Substitutions in an antibody Fv modeled against a Chloroflexota glutaredoxin family protein

The target is a glutaredoxin family protein from Chloroflexota: MTDADGVVEVTLYERAGCHLCEAAAARLEALAVTLPMRLERVDIESDEDLHRRFLVEIPVVAVGGMVVTREPVDLEAVRAAVLAARG

The starting Fv, with heavy (H:) and light (L:) chains each numbered sequentially, is: VH: QVQLVQSGAEVKKPGASVKLSCKASGFAFNFYTISWVRQAPGQGLEWMGEIRPSRGTTNYAQKFQGRVTITADTSTSTAYMELSSLRSEDTAVYYCARQSSIVVKTRKGPSSGPFSSWGQGTLVTVSS VL: DIQMTQSPSSLSASVGDKVTITCHASQGINNSLAWYQQKPGKAPKPLIYAASYLQSGVPSRFSGGGSGADYTLTISSLQPEDFATYYCQQGYSLPFTFGQGTKVEIK

Co-folded model of the target and the binder:
Amino acid sequence: MTDADGVVEVTLYERAGCHLCEAAAARLEALAVTLPMRLERVDIESDEDLHRRFLVEIPVVAVGGMVVTREPVDLEAVRAAVLAARG
Amino acid sequence: QVQLVQSGAEVKKPGASVKLSCKASGFAFNFYTISWVRQAPGQGLEWMGEIRPSRGTTNYAQKFQGRVTITADTSTSTAYMELSSLRSEDTAVYYCARQSSIVVKTRKGPSSGPFSSWGQGTLVTVSS
Amino acid sequence: DIQMTQSPSSLSASVGDKVTITCHASQGINNSLAWYQQKPGKAPKPLIYAASYLQSGVPSRFSGGGSGADYTLTISSLQPEDFATYYCQQGYSLPFTFGQGTKVEIK
């Protein structure tokens, strides 16, 4: 999903205490610097459906609402998905 | 790497205007909100206003409405802030800052990101 | 406008001490709260966003908490480089506003 300026929504599904999730967040933050993307962090412990869907897979990264990668997080897949969502 | 490089210090007399620049590099300038925040000597931080360069839309703190103009030149990735009718109490360091695009989803909606990158500041001194 | 009130205005502490700074907003701000560190002659540096999320590269001894109108910044074991002034800032509504600052000094 993109906003009116073509800024692409990237979602990181995570939970507190997940070291791999913190590493993924840091890498995605660095990626956001140069791409027209907004990073939304979502704690799966806040929602029973999210917990069921993602618990064994976190960190999970979605672009425009579609899951594109999970651990090990593939930043080039995220970059490609962001660019494609604008086009 | 993200950089915001500001124009040099200014000395002005009361009643004059000043126009400061903030040259951005290392990020997609058009898609990020740039704010101007000032700090008088020995005082705290005061948000003055913002611009979204892609739309050219601005918002100003009511205190500065009518005296401040914030603009952006997307071709040079440069934001500007002009403050008119200067007074001695306008003596301050003026910062430009980029707002982060990182948010956290809550049940009540997303929270805003912080000012993630700041320019080095520009001292404006207003003296008679 | 939303007023942000920090407490205390200043404090003296020793290396290794636990330090807690509070920030009160004049209305609820939905965790739209950031904390900044500022050293003399330097621009503010972000530490915490969304009340409790640590900015990348910030040491884990920093933590944030609170909700509604009342928030805290905690430094679990103060280090020499932590002597600075700290500001909270609400991002809930324009105009964005900052607390008056809390100066943390060596005892």

All complexes are computer models, and all binding outcomes are predictions rather than measurements.

The first step is L:Tyr53Asn in CDR-L2. Predicted binding falls far behind that of the starting design, which remains the template. The tyrosine lies against target Arg41 (target residues carry no prefix), whereas the variant has no reliable modeled pose. Asparagine probably cannot replace the broad aromatic face that suits an arginine.

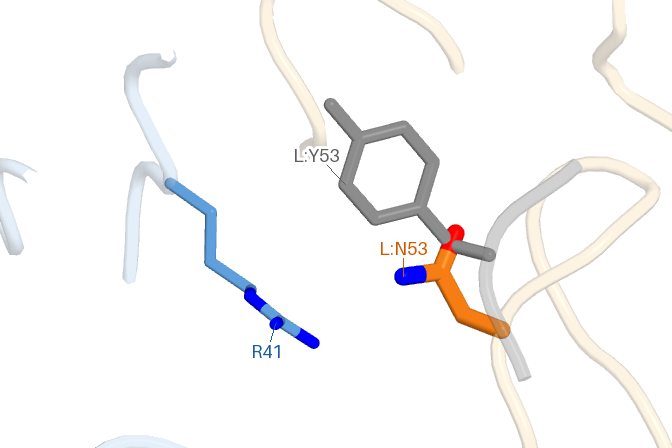
L:Tyr53Asn near target Arg41, with the old side chain in gray, the new one in orange and the target in blue. These views use one predicted model apiece and draw its polar contacts as dashes; the text counts only contacts that most of the models share.

For H:Arg52Tyr in CDR-H2, the prediction is essentially unchanged binding. A salt bridge to Asp5 gives way to a hydrogen bond and close contact with the same residue, suggesting that a neutral donor is sufficient here. The template is retained.

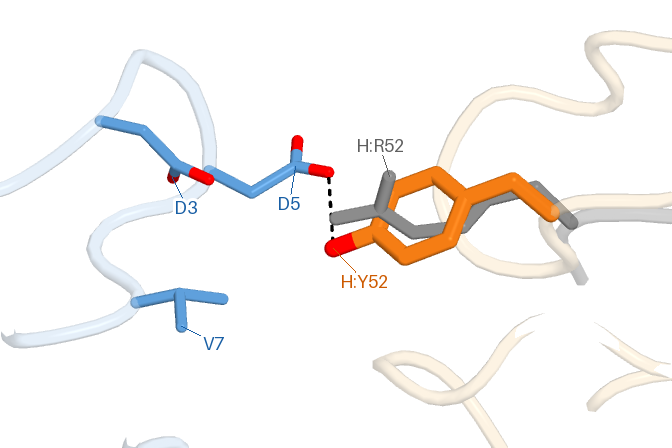
H:Arg52Tyr with target Asp3, Asp5 and Val7.

Computationally, the Fv carrying H:Phe31Tyr in CDR-H1 binds comparably to the template and is not adopted. The ring stays against Val7 and Pro36, leaves Asp5 and gains a hydrogen bond to Arg86, while H:Tyr32 loses its bond to the Leu35 backbone. These changes may offset one another.

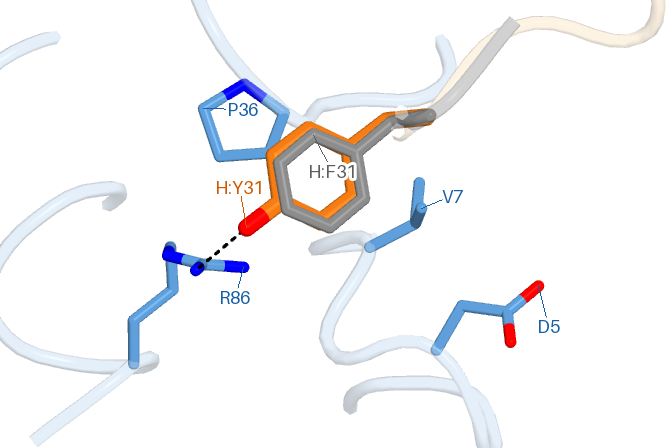
H:Phe31Tyr with target Asp5, Val7, Pro36 and Arg86.

With H:Arg55Gln in CDR-H2, the hold on the target is expected to stay about the same. Glutamine remains against Asp5 and replaces the salt bridge with a hydrogen bond, while framework L:Tyr49 loses its bond to Glu29. This positive charge also appears dispensable on its own, and the template stands.

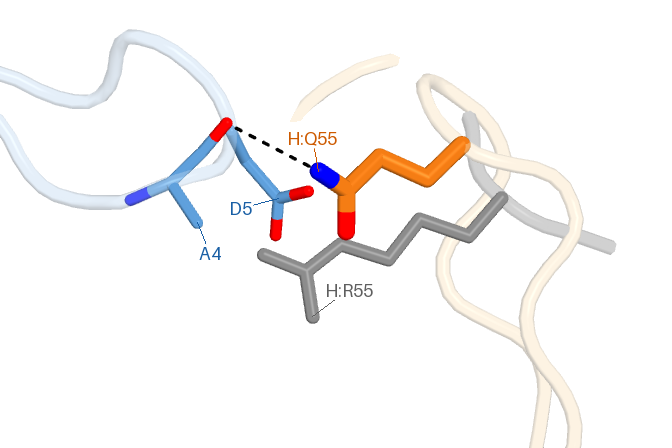
H:Arg55Gln with target Ala4 and Asp5.

Predicted binding by the L:Ser56His variant resembles that of the template, which is kept. The CDR-L2 serine hydrogen-bonds to Glu29, whereas histidine only grazes Ala26 and Glu29. The serine's bond therefore seems to contribute little.

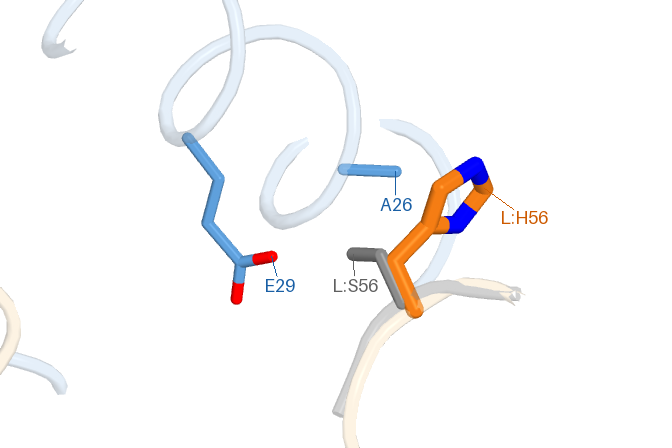
L:Ser56His with target Ala26 and Glu29.

For H:Arg107Tyr in CDR-H3, the prediction is sharply reduced binding, and the substitution is dropped. The arginine makes only marginal contact with Ser46, yet the variant cannot be placed on the target with confidence. The contacts do not explain so large an effect.

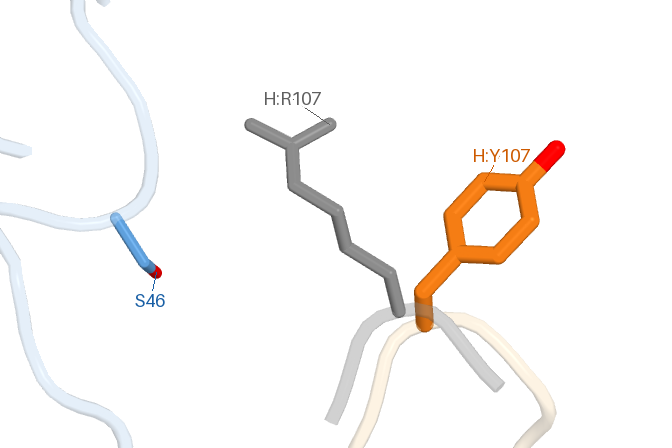
H:Arg107Tyr with target Ser46.

In the model, the Fv carrying H:Phe31Trp binds about as well as the template and does not replace it. Tryptophan covers Asp5, Val7 and Pro36 just as phenylalanine does. This partly nonpolar patch appears to accept different aromatic rings without rewarding extra size.

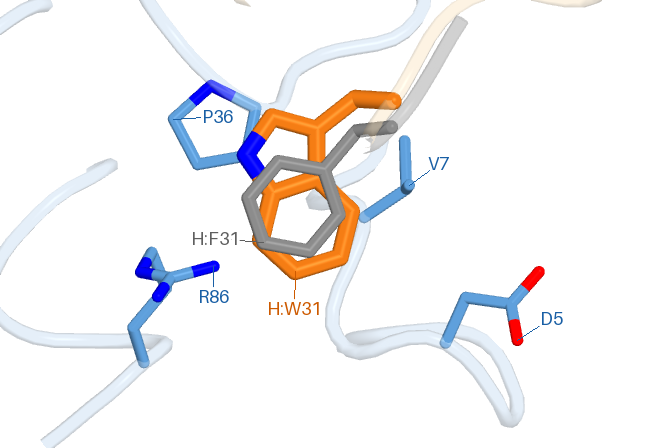
H:Phe31Trp with target Asp5, Val7, Pro36 and Arg86.

With H:Tyr32Phe in CDR-H1, the hold on the target is expected to tighten, and this variant becomes the template. Removing the hydroxyl eliminates hydrogen bonds to the Ala32 and Leu35 backbone, and the ring now rests against Val33. H:Phe31 also gains contact with Arg86, and H:Ser101 with Arg38. A shorter side chain may seat better at this helix end, outweighing the lost bonds.

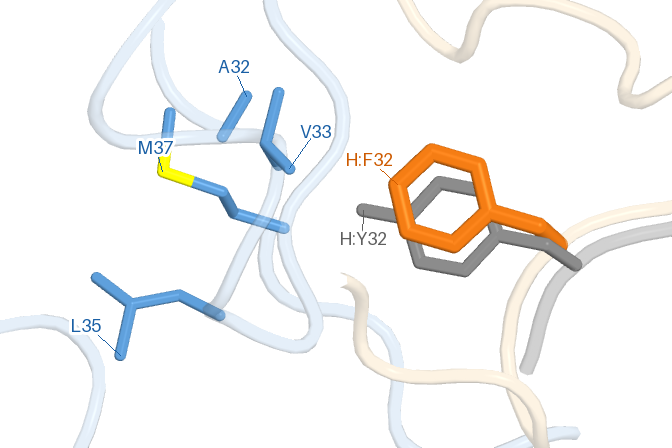
H:Tyr32Phe with target Ala32, Val33, Leu35 and Met37.

Predicted binding by the H:Val104Ile variant trails that of the template, so valine stays at this CDR-H3 position. Isoleucine turns a slight touch on Arg41 into full contact, but H:Phe32 separates from Val33 and H:Arg55 from Ala4. The added bulk may shift the Fv at the expense of these other sites.

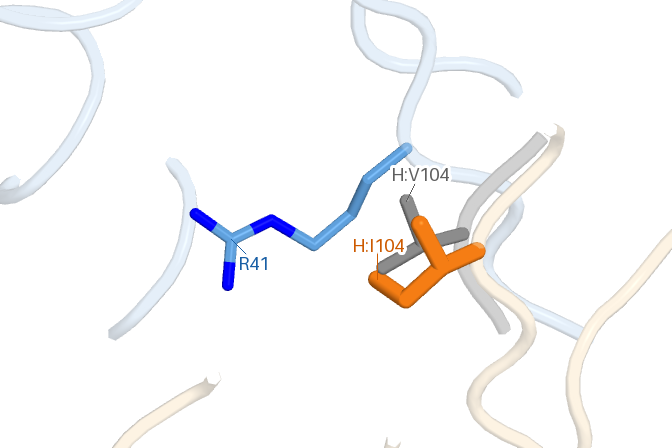
H:Val104Ile with target Arg41.

For L:Tyr53His, the prediction is weaker binding, and tyrosine is kept. The smaller ring scarcely reaches Arg41, and L:Ser56 loses its hydrogen bond to Glu29. Together with the asparagine result, this suggests that Arg41 is best covered by a large aromatic side chain.

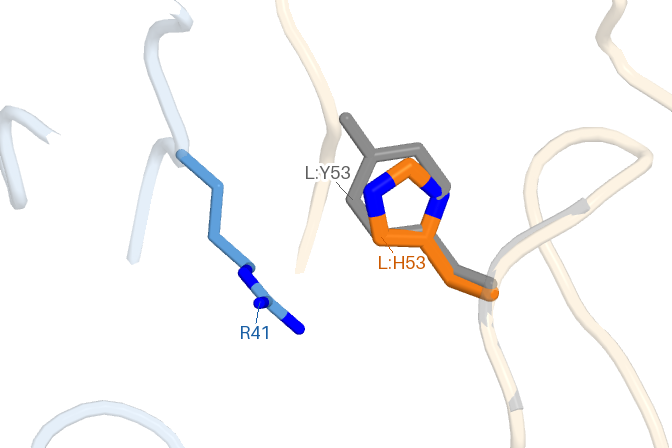
L:Tyr53His with target Arg41.

Computationally, the Fv carrying H:Val103Tyr in CDR-H3 binds on a par with the template and is not carried forward. Tyrosine preserves the backbone hydrogen bonds to Leu39 and Arg41 and the contacts with Arg38 and Glu40, adding contact with Leu39 and a hydrogen bond to Glu9. Losses elsewhere, at Ala4, Val33 and Arg86, may cancel these gains.

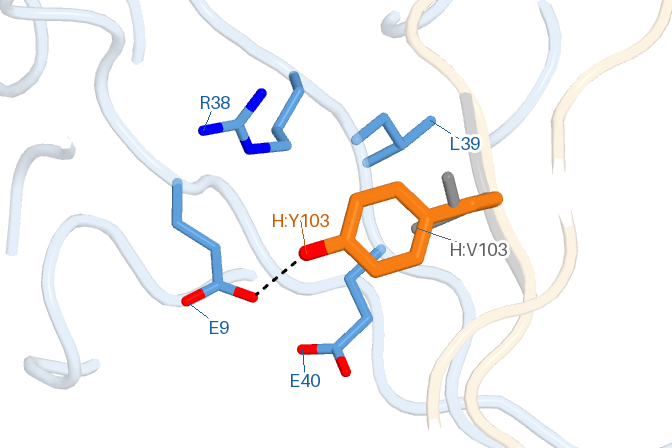
H:Val103Tyr with target Glu9, Arg38, Leu39 and Glu40.

With H:Ile102Arg in CDR-H3, the hold on the target is expected to loosen greatly, and the template is unchanged. Isoleucine nestles among Glu29, Leu39 and Arg41, where a helix meets a strand; the variant yields no dependable pose. A long, charged side chain is probably hard to bury there, even with Glu29 nearby.

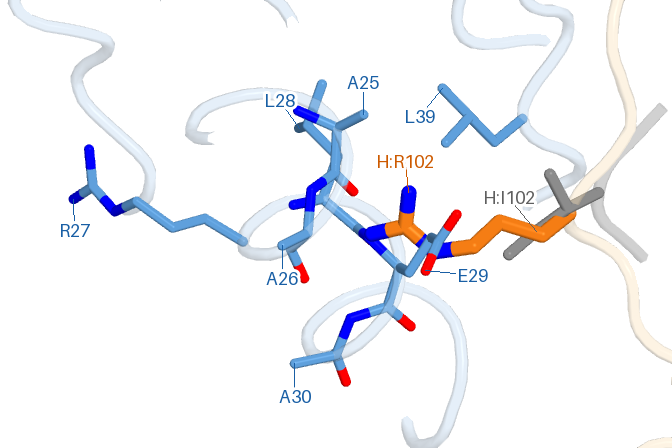
H:Ile102Arg overlaid on the template's pose, with target Ala25 through Ala30 and Leu39.

Predicted binding by the H:Ser101Asn variant surpasses that of the template, and this CDR-H3 substitution is carried forward alongside H:Phe32. Asparagine keeps the hydrogen bonds to the Met37 and Leu39 backbone, gives up contact with Arg38 and reaches the Ala32 backbone. At Glu29, L:Gln55 replaces L:Tyr49 as a hydrogen-bond partner. The compact amide plausibly suits the exposed backbone groups around it better than the shorter hydroxyl does.

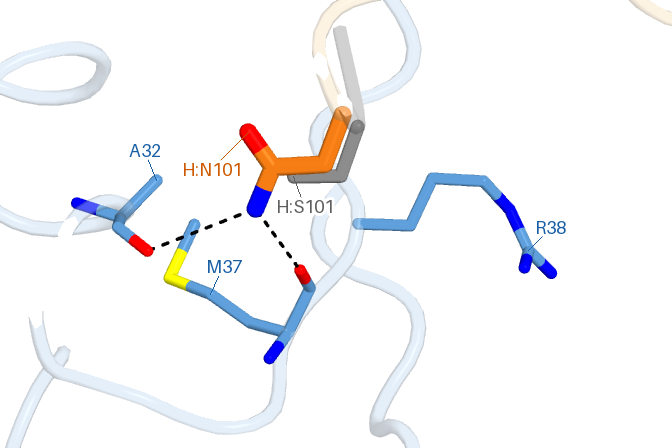
H:Ser101Asn with target Ala32, Met37 and Arg38.

For H:Asn101Phe, the prediction is much weaker binding, so asparagine stays. No trustworthy pose emerges for the variant. Phenylalanine cannot reproduce the side-chain hydrogen bonds to the Ala32 and Met37 backbone, and it is probably too bulky for a site that accepts serine and asparagine.

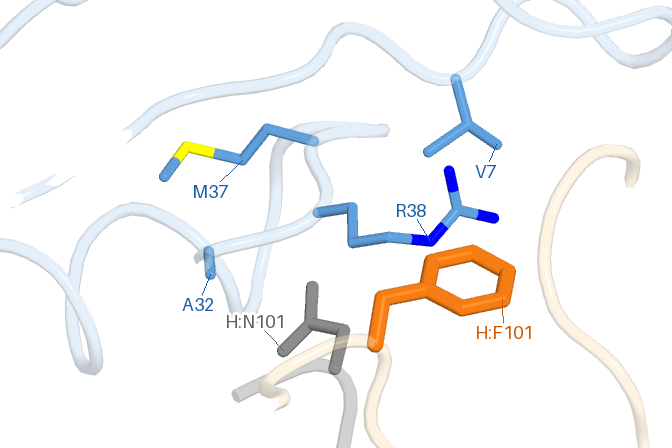
H:Asn101Phe with target Val7, Ala32, Met37 and Arg38.

On the updated template, H:Phe31Tyr again gives comparable computed binding and is again left out. The ring keeps Val7 and Pro36 and adds a hydrogen bond to Arg86, while H:Asn101 trades its Ala32 bond for contact with Arg38. The hydroxyl thus brings no evident net benefit in either background.

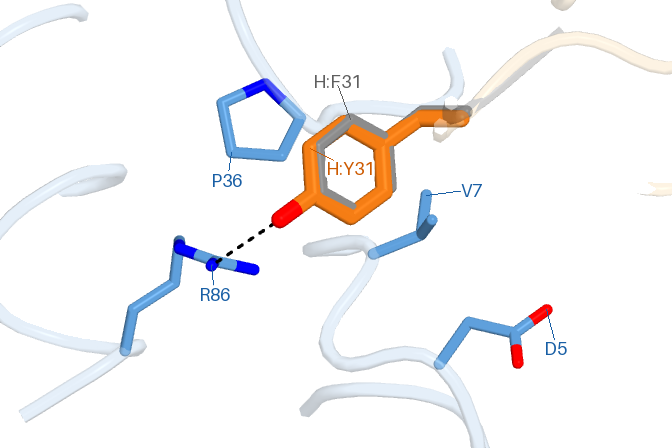
H:Phe31Tyr with target Asp5, Val7, Pro36 and Arg86.

With H:Val103Thr, the hold on the target is expected to remain about level, and the template stands. Threonine loses the contacts with Arg38 and Glu40 but keeps the backbone pairing with Leu39 and Arg41; H:Asn101 again shifts from Ala32 to Arg38. Since valine, tyrosine and threonine fare alike, this position appears to work mainly through its backbone.

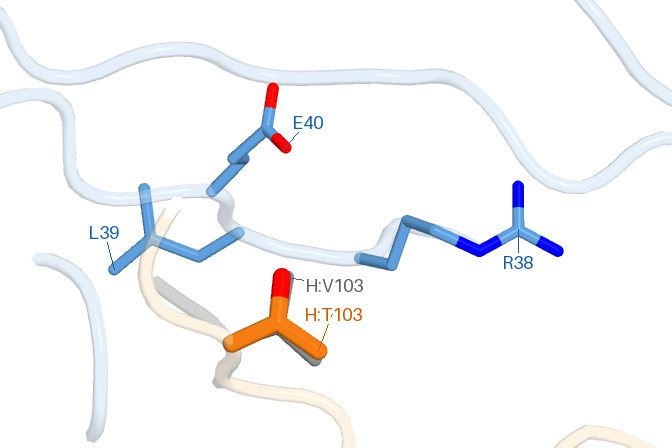
H:Val103Thr with target Arg38, Leu39 and Glu40.

Predicted binding by the H:Phe32His variant exceeds that of the template, and histidine is adopted. Both rings lie against Val33. H:Asn101 gains Arg38 and loses its Ala32 bond, and framework H:Val2 leaves Val33. These contacts do not account for the gain, although it fits a preference for a shorter ring at this position.

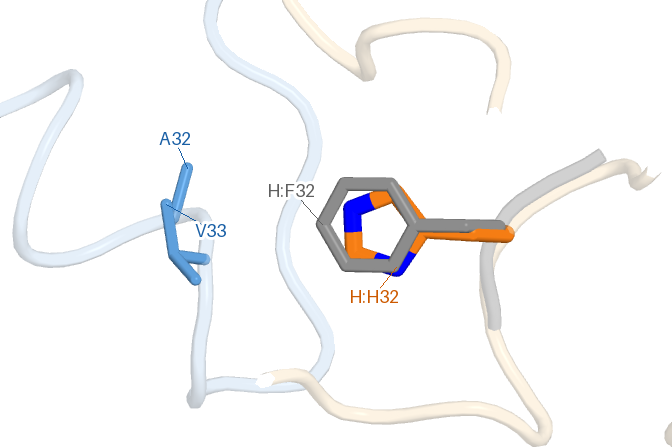
H:Phe32His with target Ala32 and Val33.

The best design overall is H:Tyr32His + H:Ser101Asn, which has a confidently modeled interface and is predicted to bind far better than the starting Fv. Its sequence is: VH: QVQLVQSGAEVKKPGASVKLSCKASGFAFNFHTISWVRQAPGQGLEWMGEIRPSRGTTNYAQKFQGRVTITADTSTSTAYMELSSLRSEDTAVYYCARQSNIVVKTRKGPSSGPFSSWGQGTLVTVSS VL: DIQMTQSPSSLSASVGDKVTITCHASQGINNSLAWYQQKPGKAPKPLIYAASYLQSGVPSRFSGGGSGADYTLTISSLQPEDFATYYCQQGYSLPFTFGQGTKVEIK

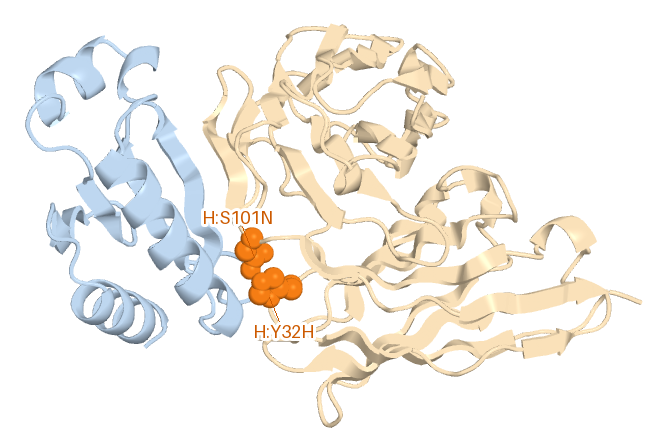
The whole final complex, with the target in pale blue, the Fv in pale orange and the side chains that differ from the start as orange spheres.

Against this target, the predictions favor a CDR-H3 that pairs with the strand at Leu39 and Arg41 through the backbones of H:Asn101, H:Val103 and H:Lys105. Along this stretch, H:101 prefers a compact polar side chain able to bond to the Met37 backbone, H:102 is best left as nonpolar isoleucine among Glu29, Leu39 and Arg41, and H:103 is permissive. A large aromatic at L:53 is favored to cover Arg41, while nearby light-chain residues offer interchangeable hydrogen bonds to Glu29.

In CDR-H1, the models favor a small ring at H:32 against Val33 and accept phenylalanine, tyrosine or tryptophan at H:31 over Val7 and Pro36. In CDR-H2, hydrogen-bond donors suit Asp5, and either H:Arg52 or H:Arg55 can individually give way to a neutral one.

The predictions disfavor a bulky ring at H:101, arginine at H:102, extra bulk at H:104, smaller side chains at L:53 and tyrosine in place of H:Arg107. An added hydrogen bond or contact does not by itself improve predicted binding; the gains come from modest changes beside the target segment running from Ala32 to Met37.